Student: The target is an ASCH domain-containing protein from Xanthocytophaga: MILTFSKPEFIDKITQGSKIHTIRQDFSNRWKPGRKIDFWLGNPRHTTSHPYAFNQAVCHGTEYIAITRSSEHKVGYVVTVSQDGTTWKLLTPAQTRQLAHNDGLTTEEFYCWFLTDSENFFGKIIHWTQHRYSN

The starting nanobody, numbered sequentially, is: QVQLVESGGGLVQAGGSLRLSCTASGRKVSFPFMAWFRQAPGKEREFLATVFWIGGTKYYMDSVKGRFTISRDKGKNTVYLQMDSLKPEDTAVYYCTALAATPTAETYWGQGTQVTVSS

Predicted structure:
């Protein structure tokens, strides 16, 4: 299955192992343990942008993630995660910075990426390592 | 303490509709979102849909998108699940859940309401 990325700096981060997951909605439940990942820069359907495959991995599973703006929190948002949606864990500020870093973003870039146009985001963390936040 | 009470379950013919309600009562706590799950006999719990309390944004799993509609009434502290075009496979106990916006991130569950869809 294809994961497309728009940020060229993610090529090195994925290849060097500092970006260990991505966050997508996945409401069809297509990402499962053992699913092959093809990493692409650009959309392969938009050939004028010169898209290309740059790496491969295997999905290790997913976690649910909910991200909500909060004026009550120093970083301006809260992150909760869950293995299967039944029990949720609120991340500390340190854990939130770690999650953003593991997604290849600063804490501020994470906010801008998910919350600029919405009060909240709900989706899944797609893992290609054993790292987890909800345990 | 917060209590969640589901209602609106019952027996319905295939192709029919039901509207589930879930009302939060007790101590006032902010909820980032409320959600619906179901569990059929011998199956794992299945997440269905969620609605965020601030902004009212809704999310559905594809298995129910187009047949089920989640909604909220902030004035009544109530979340709804409108279920249309019901199938025998939709037979399950339906649970409402809410996440509390506290440092402990407490998750609250209702007792569940039975939905039975006959052929």
């Amino acid at each position: 299955m294809i994961l497309t990325f728009s940020k060229p700096e993610f090529i090195d981060k994925i290849t060097q192992g500092s970006k260990i997951h991505t966050i997508r909605q996945d409401f069809s439940n297509r990402w499962k343990p053992g699913r092959k990942i093809d990493f692409w820069l650009g959309n392969p359907r938009h050939t004028t942008s010169h898209p290309y495959a740059f790496n491969q991995a295997v999905c290790h599973g997913t976690e649910y993630i909910a991200i909500t703006r909060s004026s009550e929190h120093k970083v301006g948002y809260v992150v909760t995660v869950s293995q299967d949606g039944t029990t949720w864990k609120l991340l500390t500020p340190a854990q939130t910075r770690q999650l953003a870093h593991n997604d290849g973003l600063t804490t501020e870039e994470f906010y801008c990426w998910f919350l600029t146009d919405s009060e909240n985001f709900f989706g899944k963390i797609i893992h290609w390592t054993q790292h987890r936040y909800s345990n | 303490q917060v209590q969640l009470v589901e209602s609106g379950g019952g027996l319905v013919q295939a192709g029919g509709s039901l509207r589930l309600s879930c009302t939060a009562s007790g101590r006032k706590v902010s909820f980032p979102f409320m959600a619906w799950f179901r569990q059929a006999p011998g199956k794992e719990r299945e997440f269905l849909a969620t609605v965020f309390w601030i902004g009212g944004t809704k999310y559905y799993m594809d298995s129910v998108k187009g047949r089920f509609t989640i909604s909220r009434d902030k004035g009544k502290n109530t979340v709804y699940l409108q279920m249309d075009s019901l199938k025998p496979e939709d037979t399950a106990v339906y649970y409402c859940t809410a996440l509390a916006a506290t440092p402990t991130a407490e998750t609250y569950w209702g007792q569940g309401t039975q939905v039975t869809v006959s052929s």

Tutor: Every structure and binding outcome here comes from computation, not experiment.

Student: In CDR1, binder F33 rests against target A66 and W88. Does F33→S favour or disfavour binding?

Tutor: It is predicted to disfavour binding strongly. No reliable bound arrangement emerges, probably because a small, polar serine cannot cover the nonpolar surface that the ring does.

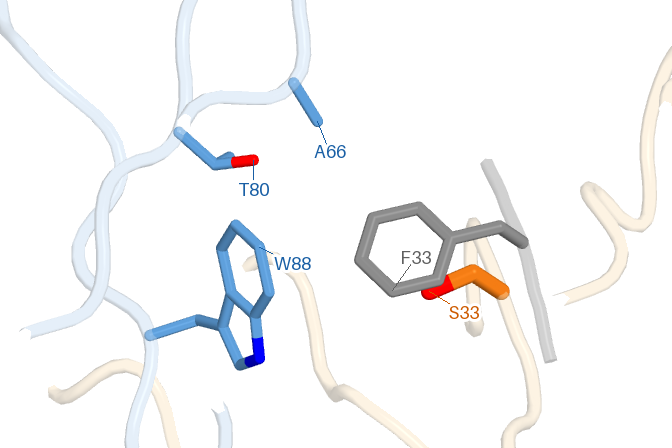
F33→S beside target A66, T80 and W88, with the old side chain gray, the new one orange and the target blue. Only one of the repeated predictions is pictured each time, with dashes for its possible hydrogen bonds; some don't hold up in repeat predictions, and the text doesn't count them.

Student: In CDR2, T50 touches target F122, and Y59 touches target F27 and F122. Is T50→V + Y59→I a gain or a loss?

Tutor: Seemingly a wash in the predictions. Both replacements keep those contacts, and binder M61 reaches target N29. These target rings appear to accept aliphatic partners too.

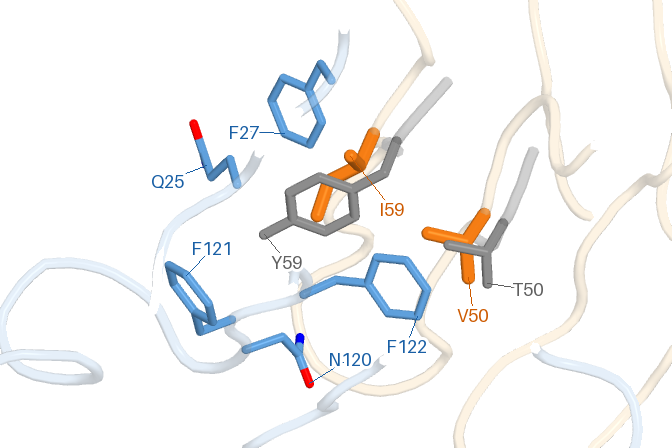
T50→V + Y59→I near target F27, N120 and F122.

Student: T57 in CDR2 hydrogen-bonds to target N120, while L99 in CDR3 meets target T80 and W88. Does T57→G + L99→W lose or gain affinity?

Tutor: Neither, as modelled, so the start remains the running best. Glycine gives up the bond, while tryptophan keeps leucine's partners, adds target L90 and bonds to the backbone of target W88. The effects may cancel.

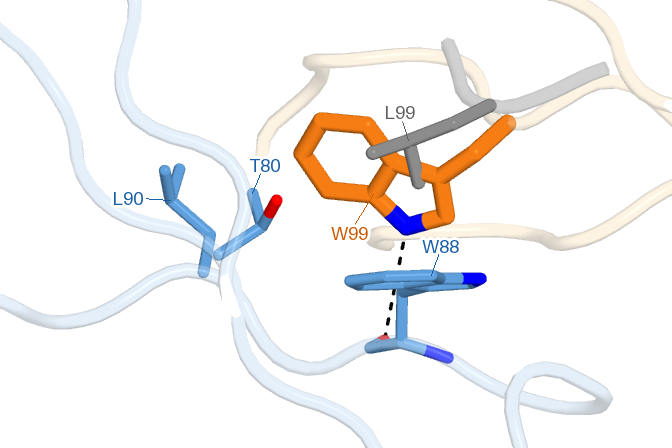
L99→W with target T80, W88 and L90.

Student: F31 in CDR1 has no consistent target contact, and T107 in CDR3 only grazes target T86, T87 and W88. Does F31→Y + T107→G favour binding?

Tutor: It is predicted to, and this design becomes the running best. Neither replacement adds a contact itself. In the binder framework, F37 now meets target Y64, and F47 touches target F27 and bonds to Y64, though W109 loses its bond to target T86. The binder may settle differently, but neither replacement can be credited alone.

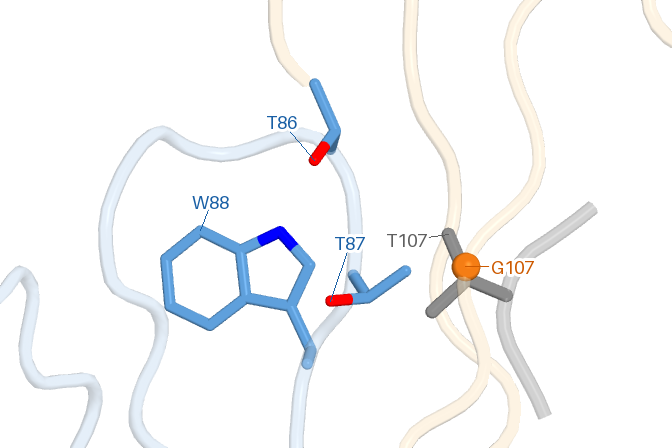
T107→G beside target T86, T87 and W88.

Student: In CDR3, T97 skims target G85 and W88, and G107 skims target T86, T87 and W88. Is T97→P + G107→D a gain or a loss?

Tutor: A large predicted loss, with no dependable pose. Proline might distort the base of the loop, or aspartate might bring an unpaired charge to the interface; this design cannot separate the two.

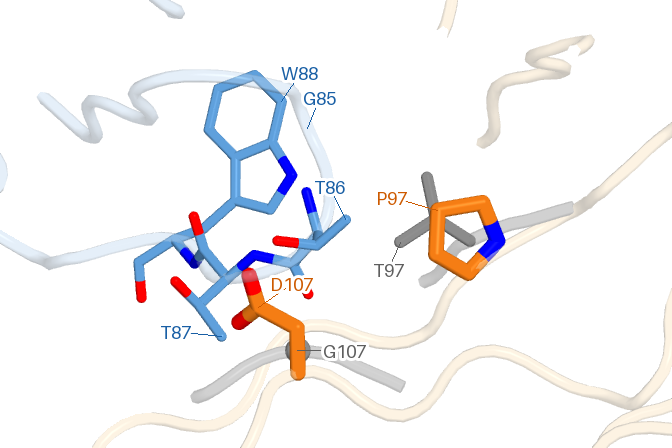
T97→P + G107→D laid onto the earlier design's pose, near target G85, T86, T87 and W88.

Student: P32 in CDR1 makes no lasting contact with the target. What does P32→Y do to affinity?

Tutor: It gains predicted affinity and joins the running best. Tyrosine lies against target T68 and V78, although binder T57 loses its bond to target N120. The larger ring plausibly covers strand surface that proline cannot reach.

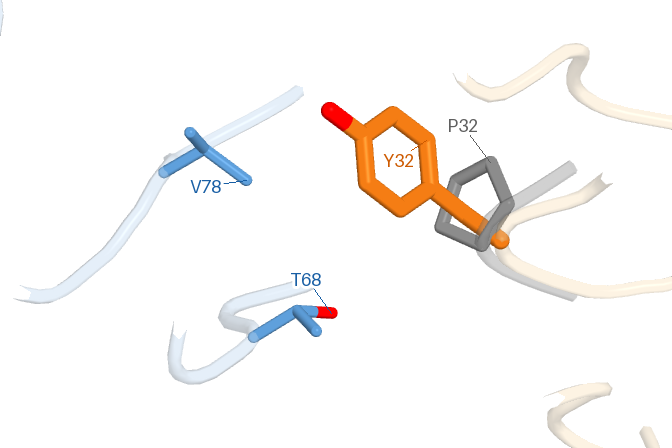
P32→Y with target T68 and V78.

Student: F52 in CDR2 sits against target N120 and F122. Does F52→L favour or disfavour binding?

Tutor: It strongly disfavours modelled binding. Leucine keeps N120 but loses F122. Binder R45 also leaves target T86, and binder T97 loses a bond to the backbone of target G85. Giving up the ring contact with nothing in return is a likely cost.

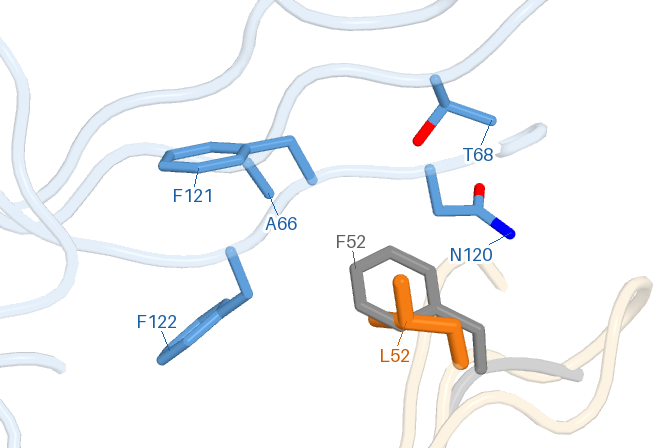
F52→L near target A66, N120 and F122.

Student: L99 still contacts target T80 and W88. Is L99→R a gain or a loss?

Tutor: A large loss, by the predictions. Arginine retains only W88, and binder F33, F37 and F47 lose contact with target F122, Y64 and F27, respectively. A charged group probably suits this largely nonpolar spot poorly.

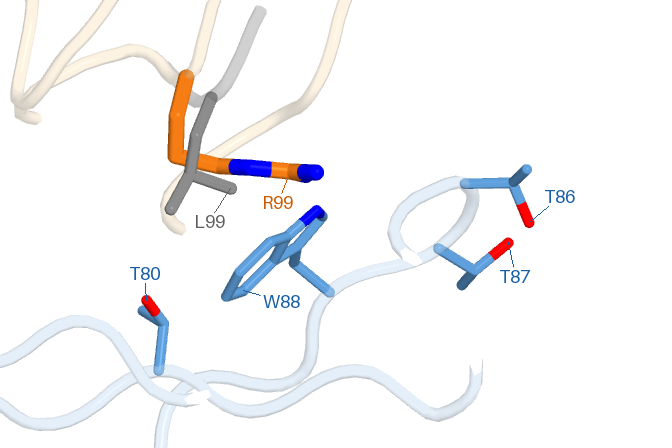
L99→R with target T80, T86, T87 and W88.

Student: With F52 on target N120 and F122, and T97 bonded to the backbone of target G85, does F52→V + T97→F lose or gain affinity?

Tutor: Computed affinity falls sharply. Valine misses F122, and F97 trades the bond for contact with target W88. Binder F37 and F47 also let go of target Y64, and F47 of target F27. The leucine result makes position 52 a suspect, but either replacement could contribute.

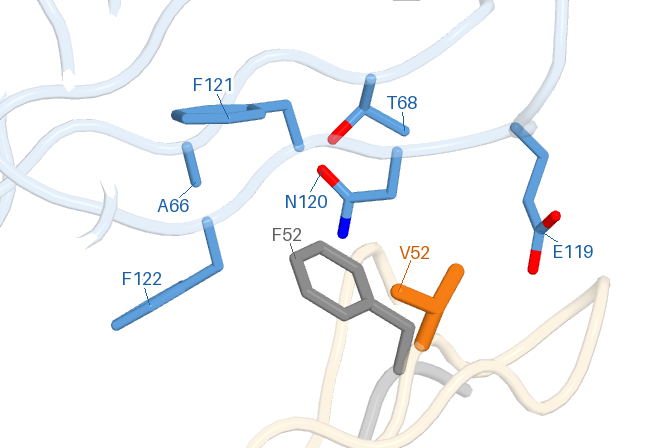
F52→V near target A66, N120 and F122.

Student: From the same contacts with target N120 and F122, does F52→P favour or disfavour binding?

Tutor: It is predicted to do neither, and F52 stays. Proline also loses F122, and binder T97 loses its bond to target G85, but binder T57 gains hydrogen bonds to target S118 and N120. Proline may shape CDR2 so that these make up for the missing ring.

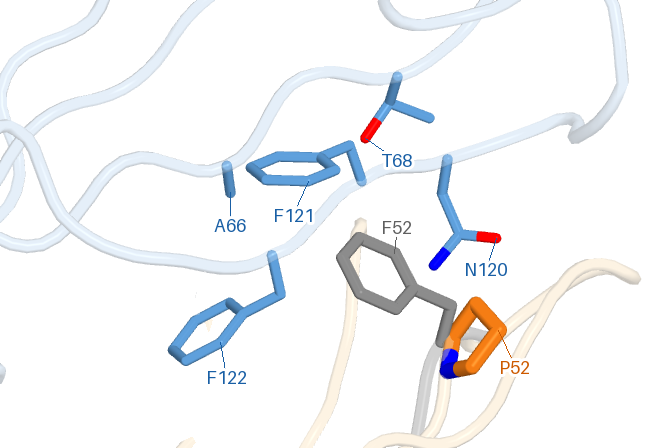
F52→P near target A66, N120 and F122.

Student: G107 now has no persistent target contact. Is G107→T, restoring the original residue, a gain or a loss?

Tutor: A predicted gain, giving a new running best. Threonine touches target T87 and bonds to the backbone of target W88. Binder G55, T57 and W109 gain bonds to target E119, N120 and T86, respectively, while binder Y32, F33 and F37 lose target T68, F122 and Y64. Threonine favours an extended backbone, which may align CDR3 with the target. The earlier gain with glycine may therefore owe more to Y31, though position 32 has changed since.

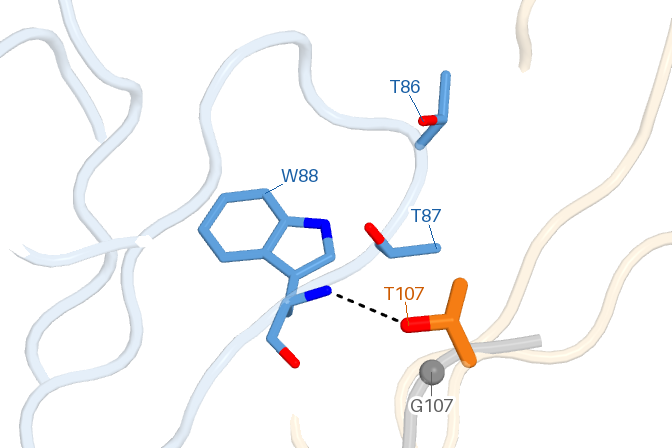
G107→T beside target T86, T87 and W88.

Student: K58 in CDR2 has no regular partner on the target. Does K58→P lose or gain affinity?

Tutor: It loses predicted affinity. Proline finds no partner either, and although binder F52 picks up target F121, the backbone bonds from binder I54 and G55 to target N120 and E119 disappear. Proline's constrained backbone probably disturbs the loop.

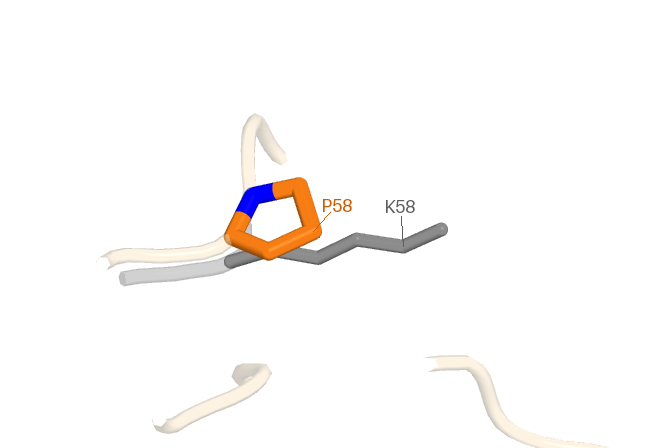
K58→P, with no target residue close enough to draw.

Student: F33 still lies on target A66 and W88. Does F33→P favour or disfavour binding?

Tutor: It heavily disfavours predicted binding, leaving no trustworthy pose. Serine and proline differ chemically but give the same result, which suggests that the large ring matters.

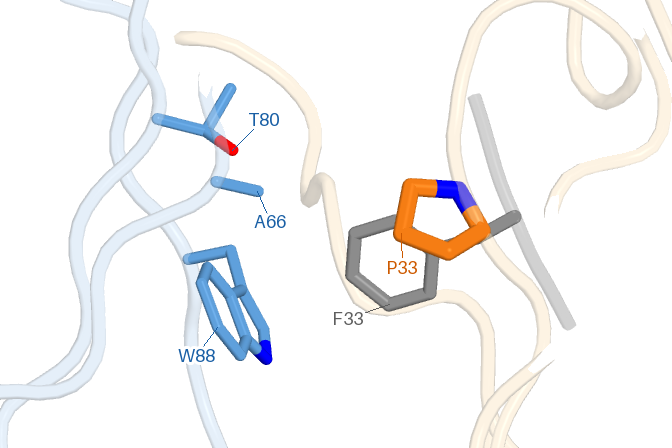
F33→P beside target A66, T80 and W88.

Student: In CDR3, L99 touches target T80 and W88, and T102 brushes target L90. Is L99→M + T102→M a gain or a loss?

Tutor: Apparently neither, as computed. M99 keeps only W88 and M102 has no stable contact, while binder Y32 and A105 meet target L90. Since methionine also loses T80, arginine's problem is more likely its charge.

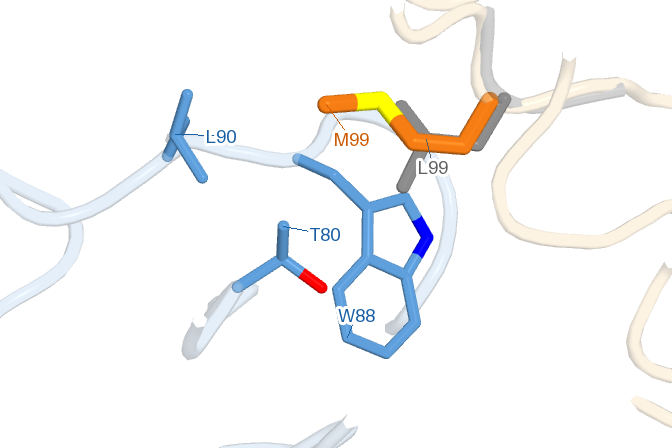
L99→M with target T80, W88 and L90.

Student: Given that K58 has no steady target partner, does K58→T lose or gain affinity?

Tutor: Expected affinity is about the same. Threonine makes no lasting contact, and binder T57 loses its bond to target N120 at little apparent cost. This position seems to need a suitable backbone shape more than it needs lysine.

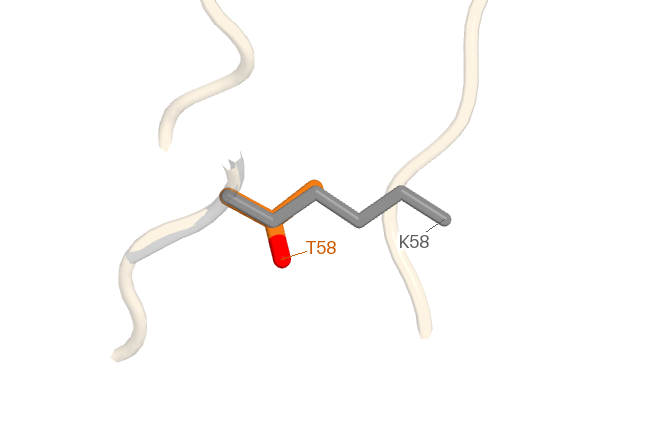
K58→T, with no target residue within drawing range.

Student: Y59 now contacts target F27, F121 and F122 and bonds to the backbone of target N120. Does Y59→F favour or disfavour binding?

Tutor: Neither, in the model. The bond goes with the hydroxyl, but the ring contacts remain, and binder T57 settles against target N120. As with isoleucine, nonpolar contact appears to be what counts.

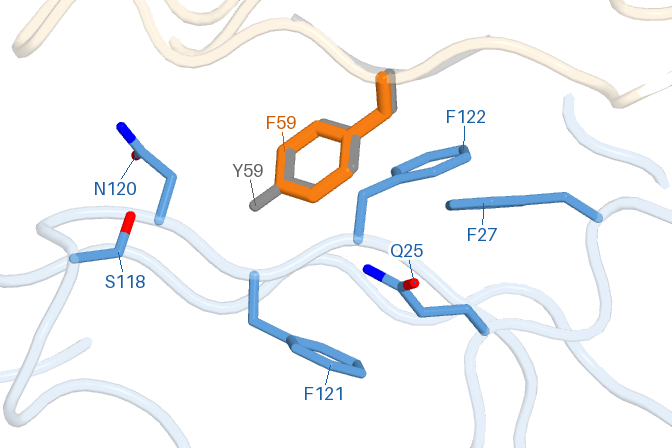
Y59→F among target F27, N120, F121 and F122.

Student: F52 now touches target A66, N120 and F122, and P103 in CDR3 grazes target L90. Is F52→N + P103→L a gain or a loss?

Tutor: A predicted loss. Asparagine keeps only N120, L103 still just grazes L90, and binder I54 and G55 lose their backbone bonds to target N120 and E119. Losing the ring without compensation could explain it, though P103→L may contribute.

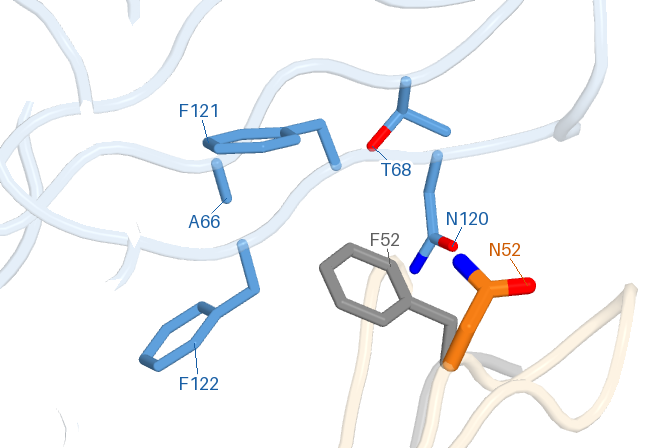
F52→N near target A66, N120 and F122.

Student: Which design is best overall?

Tutor: The one carrying F31→Y + P32→Y, with T107 restored. It has a confidently modelled interface and is predicted to bind far better than the start: QVQLVESGGGLVQAGGSLRLSCTASGRKVSYYFMAWFRQAPGKEREFLATVFWIGGTKYYMDSVKGRFTISRDKGKNTVYLQMDSLKPEDTAVYYCTALAATPTAETYWGQGTQVTVSS

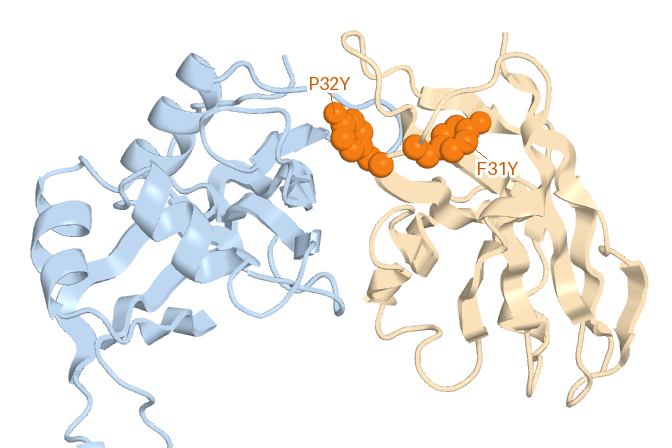
The whole final complex, with the target pale blue, the binder pale orange and side chains that differ from the start as orange spheres.

Student: What does this target want from a binder?

Tutor: The predictions favour large nonpolar side chains over its strands: phenylalanine at binder 33 against target A66 and W88, tyrosine at 32 against target V78 and T80, and phenylalanine at 52 against target A66, N120 and F122. At 52, only proline holds level, apparently through compensating bonds. Binder 59, facing target F27 and F122, and binder 99, facing target W88, seem to accept various hydrophobic residues.

Around that core, the predictions favour hydrogen bonds from binder T107 and W109 to the backbone of target W88 and T86, and from the backbone of binder I54 and G55 to target N120 and E119. Y31 is retained, though no direct contact explains a benefit. They disfavour small residues at 33, leucine at 52, arginine at 99, proline at 58, and the combinations T97→P + G107→D, F52→V + T97→F and F52→N + P103→L.